Reshaping a minibinder against a Pyrobaculum signal-transduction protein

The starting design is a 73-residue minibinder that lays a four-stranded sheet against helices and loops of its target, a Pyrobaculum signal-transduction protein containing cAMP-binding and CBS domains.

Target: MKVKSLASTPAVTAPPETPIREIAAIMVRRRIGLVVLTRSEELVGVISERDIVRAVAQDIDMAKPAETIATRHVVTIDAEADIKEAVALFRRHNIRHLVVVNKGQIYGVLSIRDLVREKELLAGLEEYATVQADALWIVGD

Starting design: SLEVRKVAEKVVKILRKSGIEDPNVQEESDGSFYILYEDKKGNEFIIYVYEDEDGNVVVKLFRFESEDEEENQ

Structure prediction before any mutation:
């Protein structure tokens, strides 16, 4: 399965000078966890929910430009890559989102949440029976 | 929730006992967890631990196989 089949398109973008508070508002309104910062359609960074939570914990003024807290080492994946490669990147980089590129251009965003939800819808539910039999538990009471 | 966290921690312990030394644990804002690991064959896994609408803690395993390991036989 290709990354482009599961990516949210188009990516939600904003100028890097956009106030942090407005980025958070976009996330709530669009129900997304990542906003891509662009200048003249060029990728300059990303803002995640984690970045905003960290900024709040650090008492950063929410009126400051998003670029002041942005992640600039953006992890990208080609739209034609296999989904397994996306999972490896989530794991290796400890990230929840990938910027998806196609022919060097921003195509969209892939999240762990969207990947898991689409996997359930497309392939049916693969229930975890257990890593080991004695480890299985579903807390019902 | 606390119950979800306790289950996620048990999953990590089981993975470590099975030889997965460093599963990646990611907590979501809604209190759910993703636990990501690679097996010895290079397959990628996501374990999703969350609380369903009835208050039960659910554990789901998603397997992502290498294209090289599609069974040619």
């Amino acid at each position: 399965m290709k990354v482009k089949s599961l990516a949210s398109t188009p990516a939600v973008t904003a100028p890097p000078e956009t106030p942090i508070r407005e980025i958070a508002a976009i996330m709530v309104r669009r129900r997304i966890g990542l906003v891509v910062l662009t200048r003249s359609e060029e990728l300059v960074g990303v803002i995640s929910e984690r970045d905003i939570v960290r900024a709040v914990a650090q008492d950063i003024d929410m009126a400051k430009p998003a670029e002041t807290i942005a992640t600039r080492h953006v992890v990208t994946i080609d739209a034609e890559a296999d989904i397994k490669e996306a999972v490896a990147l989530f794991r290796r980089h400890n990230i929840r989102h990938l910027v998806v590129v196609n022919k060097g251009q921003i195509y969209g965003v892939l999240s762990i949440r969207d990947l898991v939800r689409e996997k359930e819808l497309l392939a049916g539910l693969e229930e975890y029976a257990t890593v080991q039999a004695d480890a299985l538990w579903i807390v019902g009471d | 929730s606390l119950e979800v966290r306790k289950v996620a921690e048990k999953v990590v312990k089981i993975l470590r006992k099975s030889g997965i030394e460093d599963p990646n644990v990611q907590e979501e804002s809604d209190g759910s967890f993703y636990i990501l690991y690679e097996d010895k064959k290079g397959n990628e896994f996501i374990i999703y631990v969350y609380e369903d609408e009835d208050g039960n803690v659910v554990v789901k395993l998603f397997r992502f196989e290498s294209e090289d390991e599609e069974e040619n036989q």

The binder's Tyr34, Leu36, Ile46, Phe62 and Phe64 cover a largely nonpolar patch that includes the target's Val87, Phe90, Ile112 and Val116. Around it, binder glutamates pair with the target's Arg91 and Arg96. All structures and binding changes here are computed by a model that judges predicted interfaces; none is measured. Each mutant is built on, and compared with, the best design so far, the incumbent.

1. What does L36Q do, where the binder's second strand rests a leucine against the target's Phe90, Arg91 and Ile112? The swap is predicted to impair binding severely. The model cannot place the mutant reliably, so there are no new contacts to read. A polar amide is probably a poor substitute for leucine against these greasy surfaces.

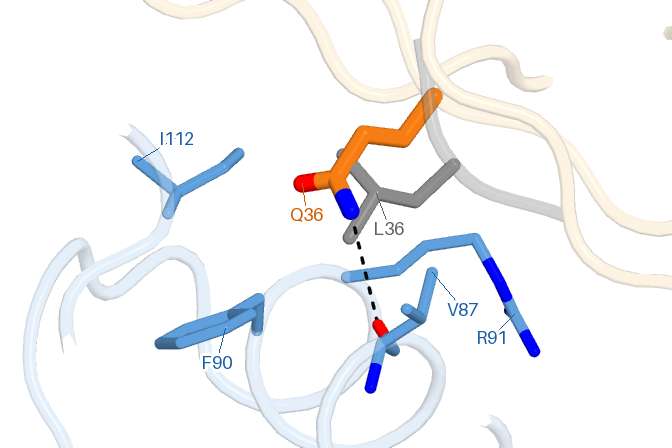
L36Q beside the target's Phe90, Arg91 and Ile112, with the old side chain gray, the new one orange and target residues blue. Here and below, any dashes link polar atoms that lie close in one sampled model; the text counts only contacts that most of the models share.

2. On the fourth strand, Phe62 lies against the target's Val116, Lys119 and Glu120; what follows from F62N? Predicted binding stays about level, and the incumbent stands. Asn62 keeps only Val116, the binder shifts, and its Phe64 loses the target's Lys119 while its Ile14 finds the target's Leu136. That new contact may offset the losses.

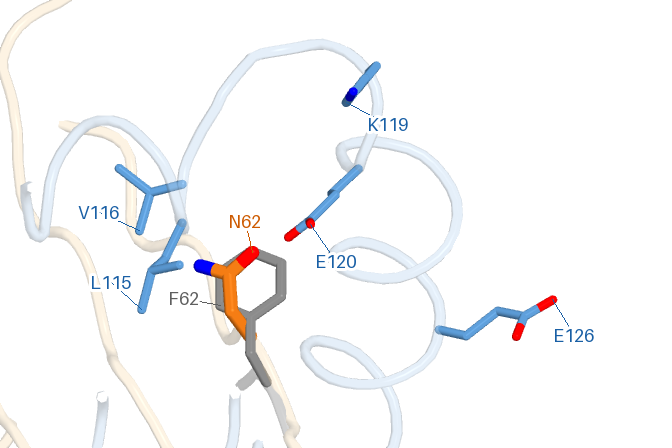
F62N with the target's Val116, Lys119 and Glu120.

3. How does Q26M fare, given that this first-strand glutamine hydrogen-bonds to the target's Arg50 and the backbone of Phe90 and Ile95, and leans on Arg96? The modelled interface improves, and Met26 is carried forward. The binder shifts, with methionine against the target's Asn94 and Arg96, and its Asn24 bonds to the target's Arg91 backbone. Its Glu67 also leaves the like-charged target Asp82. Nonpolar contact and the new seating may together outweigh the lost hydrogen bonds.

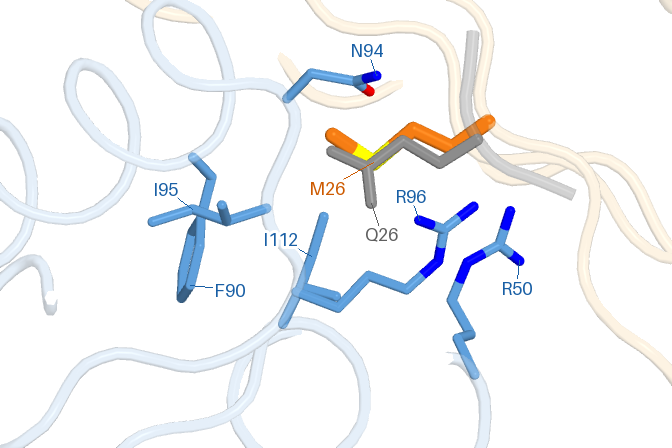
Q26M among the target's Arg50, Asn94, Ile95 and Arg96.

4. Ser29 sits in a binder loop with no lasting target contact, so what comes of S29L? It is predicted to strengthen binding, and this mutant becomes the incumbent. Leu29 reaches Glu49, Arg50 and Val53 on a target helix. It likely adds buried surface, since even charged residues have hydrocarbon stems for a leucine to lie against.

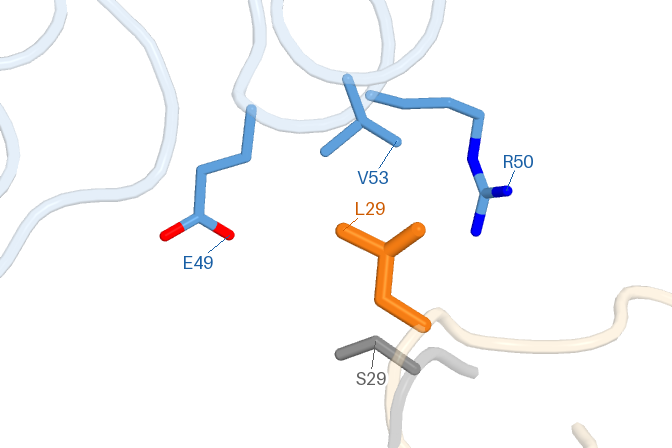
S29L with the target's Glu49, Arg50 and Val53.

5. And what of I14L, in the binder's first helix, where isoleucine makes no consistent contact with the target? The model sees essentially no change in binding, and the swap is not kept. Leucine makes no consistent contact either, so this looks like an even trade between similar side chains.

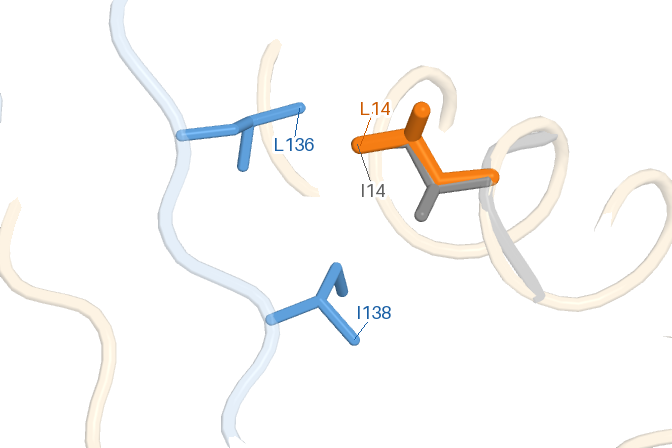
I14L near the target's Leu136 and Ile138, with the old binder overlaid.

6. Glu38, on the second strand, touches the target's Arg91 and forms a salt bridge with it; how does E38Q compare? The modelled interface is about as good as before, and the incumbent stays. Gln38 still lies against Arg91, without the charge pairing. The binder's Glu44 also pairs with that arginine, which may make this bridge dispensable.

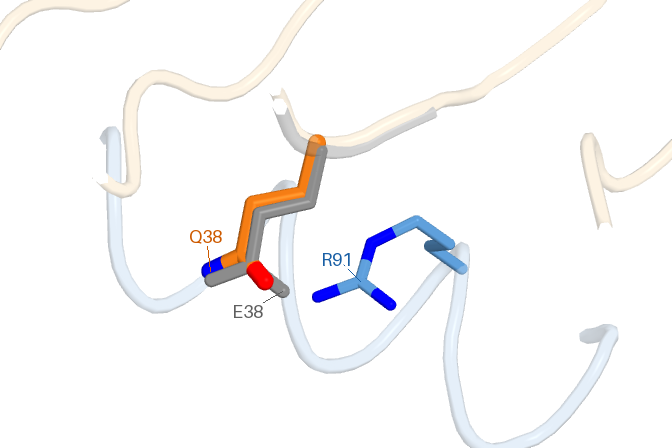
E38Q beside the target's Arg91.

7. What happens with K60Q, at a fourth-strand lysine that rests on the target's Glu120 and pairs with its charge? Binding is predicted to hold steady, so Lys60 remains. Glutamine hydrogen-bonds to Glu120, and the binder's Lys10 picks up the target's Trp137. A neutral polar partner appears to serve about as well here.

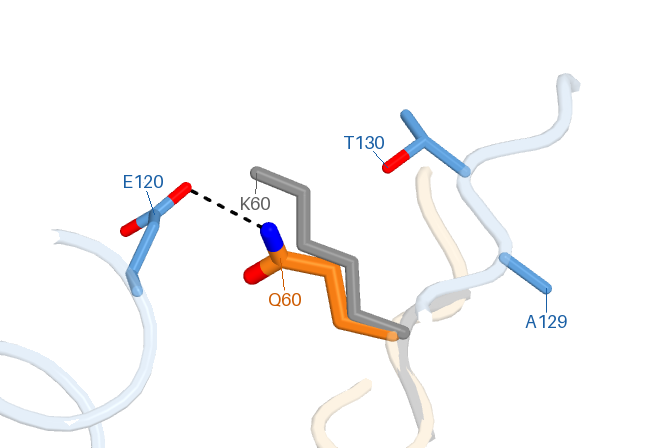
K60Q and the target's Glu120, with the old binder overlaid.

8. Tyr37, on the second strand, only grazes the target's Arg91; where does Y37Q lead? This mutant is less likely to bind, by the model, and is set aside. Glutamine grazes Arg91 just as tyrosine did, so the contacts do not explain the loss. The ring may support the binder's own fold.

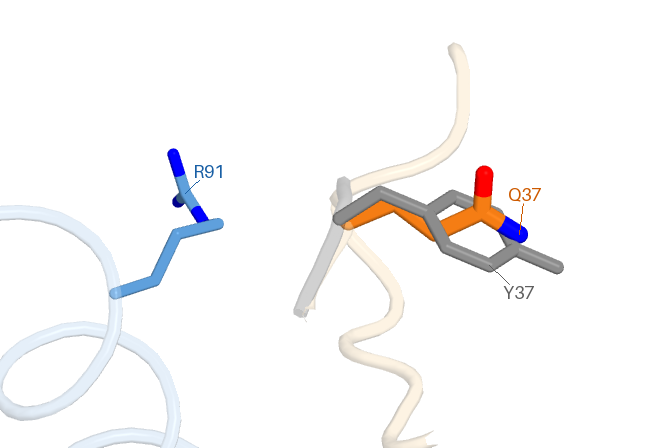
Y37Q near the target's Arg91.

9. What about L29D+Y34D+L36F+F62W? On the target, Leu29 meets Glu49, Arg50 and Val53; Tyr34 meets Ile112 and Val116; Leu36 meets Phe90 and Arg91; and Phe62 meets Val116, Lys119 and Glu120. The modelled interface deteriorates sharply, and no dependable arrangement emerges. Putting charges on nonpolar contacts while enlarging other side chains could spoil the fit in several ways, and no one swap can be blamed.

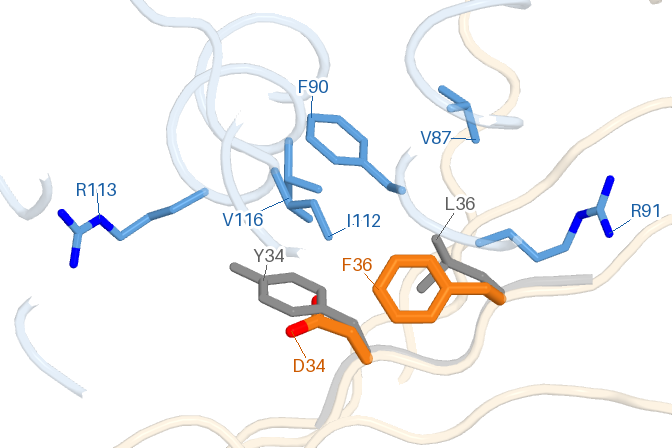
L36F and Y34D overlaid on the earlier complex, with the target's Phe90, Arg91, Ile112 and Val116.

10. The third strand's Glu44 lies along the target's Lys84, Val87 and Ala88 and forms a salt bridge with Arg91; what does E44R bring? It is predicted to weaken binding greatly. Arg44 keeps Val87 and Ala88 and bonds to the Lys84 backbone, but the bridge is gone, and the binder's Glu38 loses Arg91 too. A positive side chain probably sits badly between the target's lysine and arginine.

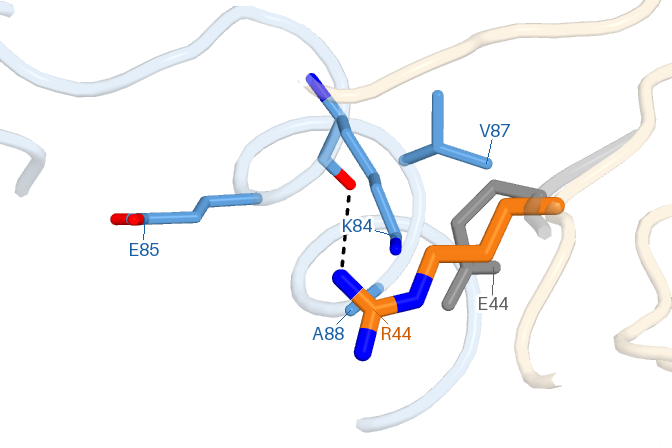
E44R by the target's Lys84, Val87 and Ala88, with the old binder overlaid.

11. How does E38D, which shortens the binder's other acidic partner for the target's Arg91, turn out? The mutant is about as likely to bind, by the model, and Glu38 stays. Aspartate preserves both the contact and the salt bridge. Taken with E38Q, this suggests some latitude in length and charge.

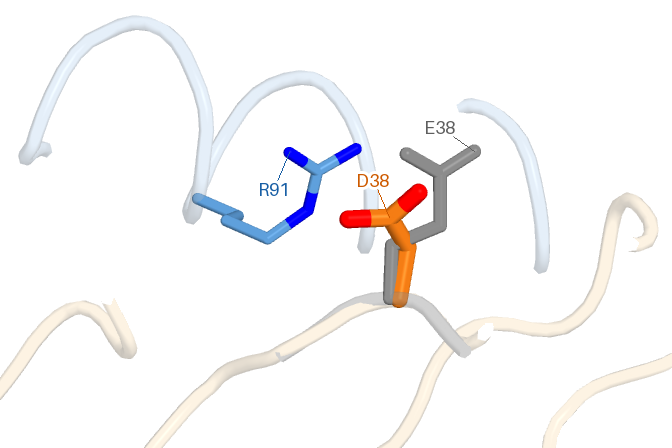
E38D beside the target's Arg91.

12. What is the effect of L36Y, at the leucine that now lies against the target's Phe90 and Arg91? Predicted binding falls steeply, and the model finds no trustworthy placement. Tyrosine is bulkier and carries a hydroxyl. Since glutamine also fared badly, the site seems to need both leucine's modest size and its nonpolar character.

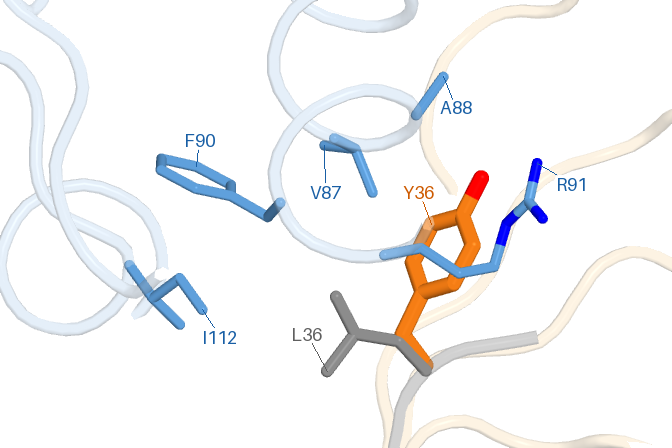
L36Y overlaid on the earlier complex, with the target's Val87, Phe90, Arg91 and Ile112.

13. Where does E28R+L36T+E38D+F64Y leave us? Glu28 pairs with the target's Arg96, Leu36 touches Phe90 and Arg91, Glu38 pairs with Arg91, and Phe64 nestles among Lys84, Val87, Leu115 and Lys119. The combination is far less likely to bind, by the model, which cannot settle on a complex. E38D was harmless alone, so suspicion falls on the charge reversal facing Arg96, the loss of Leu36 or the added hydroxyl at 64, which this mutant cannot separate.

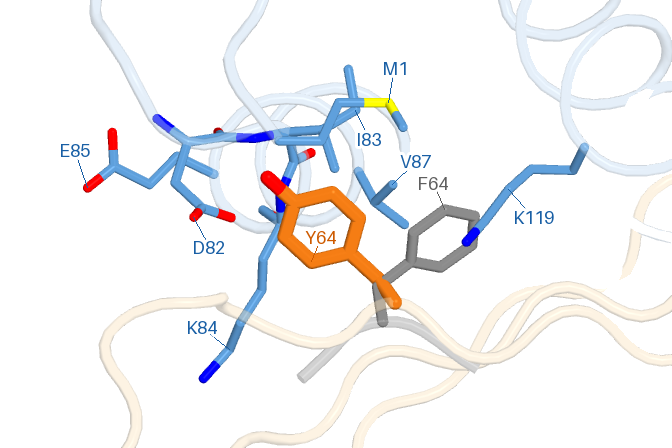
F64Y overlaid on the earlier complex, with the target's Ile83, Lys84, Val87 and Lys119.

14. What should we expect from M26Q+L36E+E38S+E44D? Met26 by now contacts the target's Asn94, Ile95, Arg96 and Ile112, Leu36 lies on Phe90 and Arg91, and both glutamates pair with Arg91, Glu44 also touching Lys84, Val87 and Ala88. Together the swaps are predicted to impair binding drastically, leaving the binder's position uncertain. Reversing Q26M and bringing a charge to Phe90 are plausible causes, though neither is isolated here.

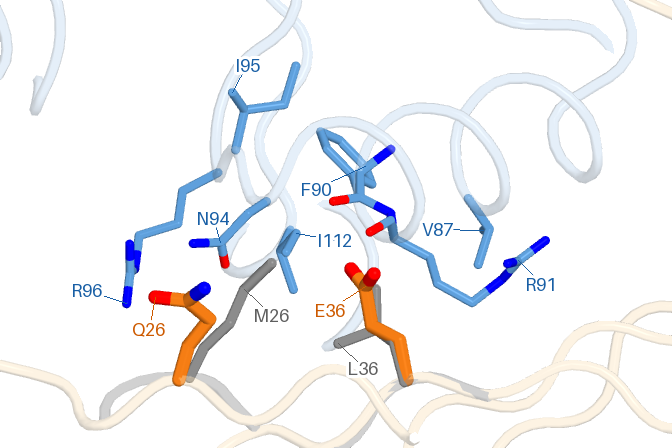
M26Q and L36E overlaid on the earlier complex, with the target's Phe90, Arg91, Asn94 and Arg96.

15. How does E27R+G42L+E44Q+F64G compare? Glu27 uses its backbone to bond to the target's Arg50 and Arg96, and Gly42 does likewise with Lys84; Glu44 pairs with Arg91, and Phe64 touches Lys84, Val87, Leu115 and Lys119. The modelled interface deteriorates badly. Arg27 keeps the backbone bonds, Leu42 loses contact, Gln44 offers Arg91 only a hydrogen bond, and Gly64 makes just a backbone bond to Lys84. The missing ring and salt bridge may both matter, in unknown shares.

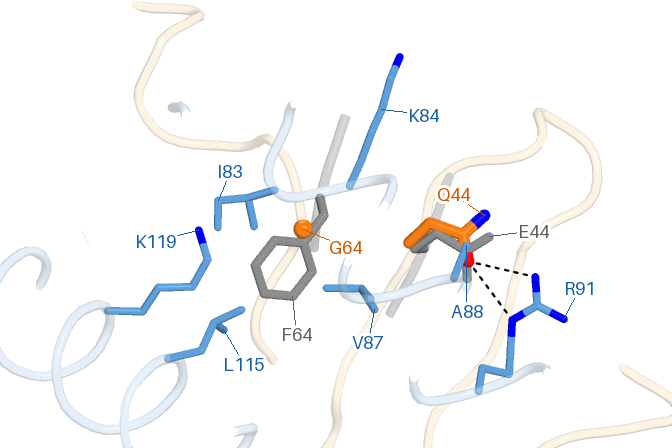
E44Q and F64G with the target's Lys84, Val87, Arg91, Leu115 and Lys119.

16. What does E44W make of the glutamate's place against the target's Lys84, Val87, Ala88 and Arg91? It is predicted to weaken binding by a wide margin. Tryptophan touches the same residues but cannot form the salt bridge, and the binder's Glu38 again loses Arg91. A new bridge from the binder's Asp22 to Arg91 evidently does not compensate. As with arginine, a large side chain without negative charge seems ill suited here.

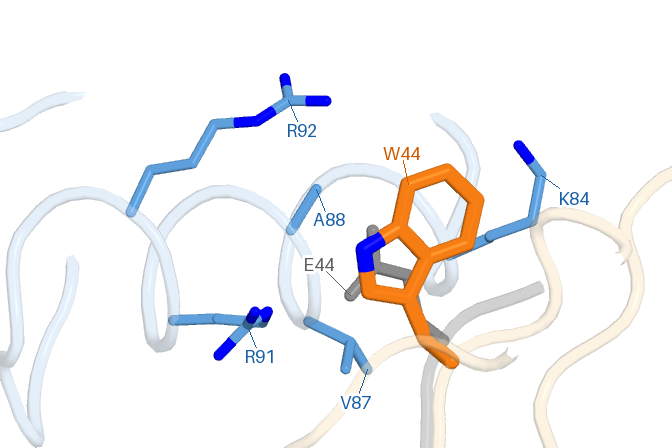
E44W against the target's Lys84, Val87, Ala88 and Arg91.

17. Met26 fits against the target's Asn94, Ile95, Arg96 and Ile112; what is the result of M26D? The model makes this mutant much less likely to bind. Asp26 forms salt bridges with the target's Arg50 and Arg96, but gives up the other contacts, and the binder's Glu27 loses its backbone bond to Arg96. With methionine ahead of both glutamine and aspartate, nonpolar reach appears to count for more here than polar pairing.

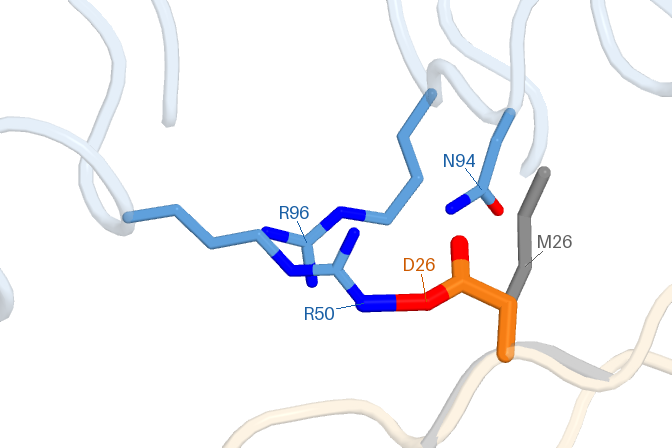
M26D among the target's Arg50, Asn94 and Arg96, with the old binder overlaid.

18. And how does I14L+Y34F+R63K+E65S fare? Ile14 has no regular partner, Tyr34 rests on the target's Ile112 and Val116, Arg63 brushes Lys119, and Glu65 brushes Asp82 and Lys84. The set is predicted to improve binding, and all its swaps are kept. Leu14 reaches the target's Val139, while Lys63 and Ser65 stay marginal. Phe34 adds contact with the target's Arg113, which also gains salt bridges from the binder's Glu28 and Asp30 and a hydrogen bond from Tyr48. Losing the hydroxyl at 34 may let that arginine settle in, but only I14L was tried alone, without effect, so the credit stays with the group.

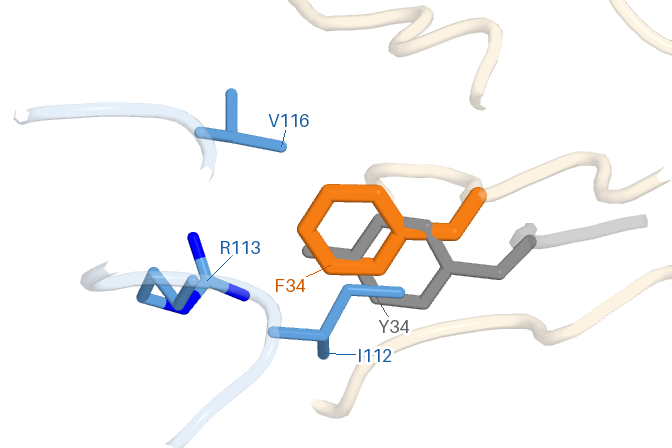
Y34F with the target's Ile112, Arg113 and Val116.

The best design overall carries I14L+Q26M+S29L+Y34F+R63K+E65S. It is predicted to bind far better than the start, and the model is confident of its interface.

Final design: SLEVRKVAEKVVKLLRKSGIEDPNVMEELDGSFFILYEDKKGNEFIIYVYEDEDGNVVVKLFKFSSEDEEENQ

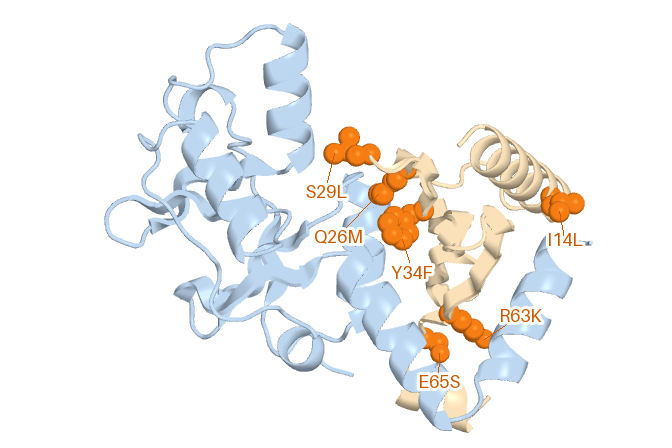
The whole final complex, with the target pale blue, the binder pale orange and side chains that differ from the start as orange spheres.

What does this target want from a binder? The predictions favor a nonpolar center, above all leucine at binder position 36 against the target's Phe90, Arg91 and Ile112. Phe34, Ile46 and Phe64 complete the cover over the target's Val87, Leu115 and Val116, though their separate contributions are untested. Methionine at 26, by the target's Asn94 and Arg96, and leucine at 29, by its Val53, each improve predicted binding.

Around that center, the predictions favor acids facing the target's arginines, most clearly Glu44 opposite Arg91, with Glu28 and Asp30 near Arg113 in the best design. Binder positions 38, 60 and 62 accept the polar substitutes tried singly, while Tyr37 is worth keeping despite its faint contact. The changes to avoid are polar or bulky residues at 36, a positive or bulky one at 44, and aspartate at 26, even though it makes new salt bridges.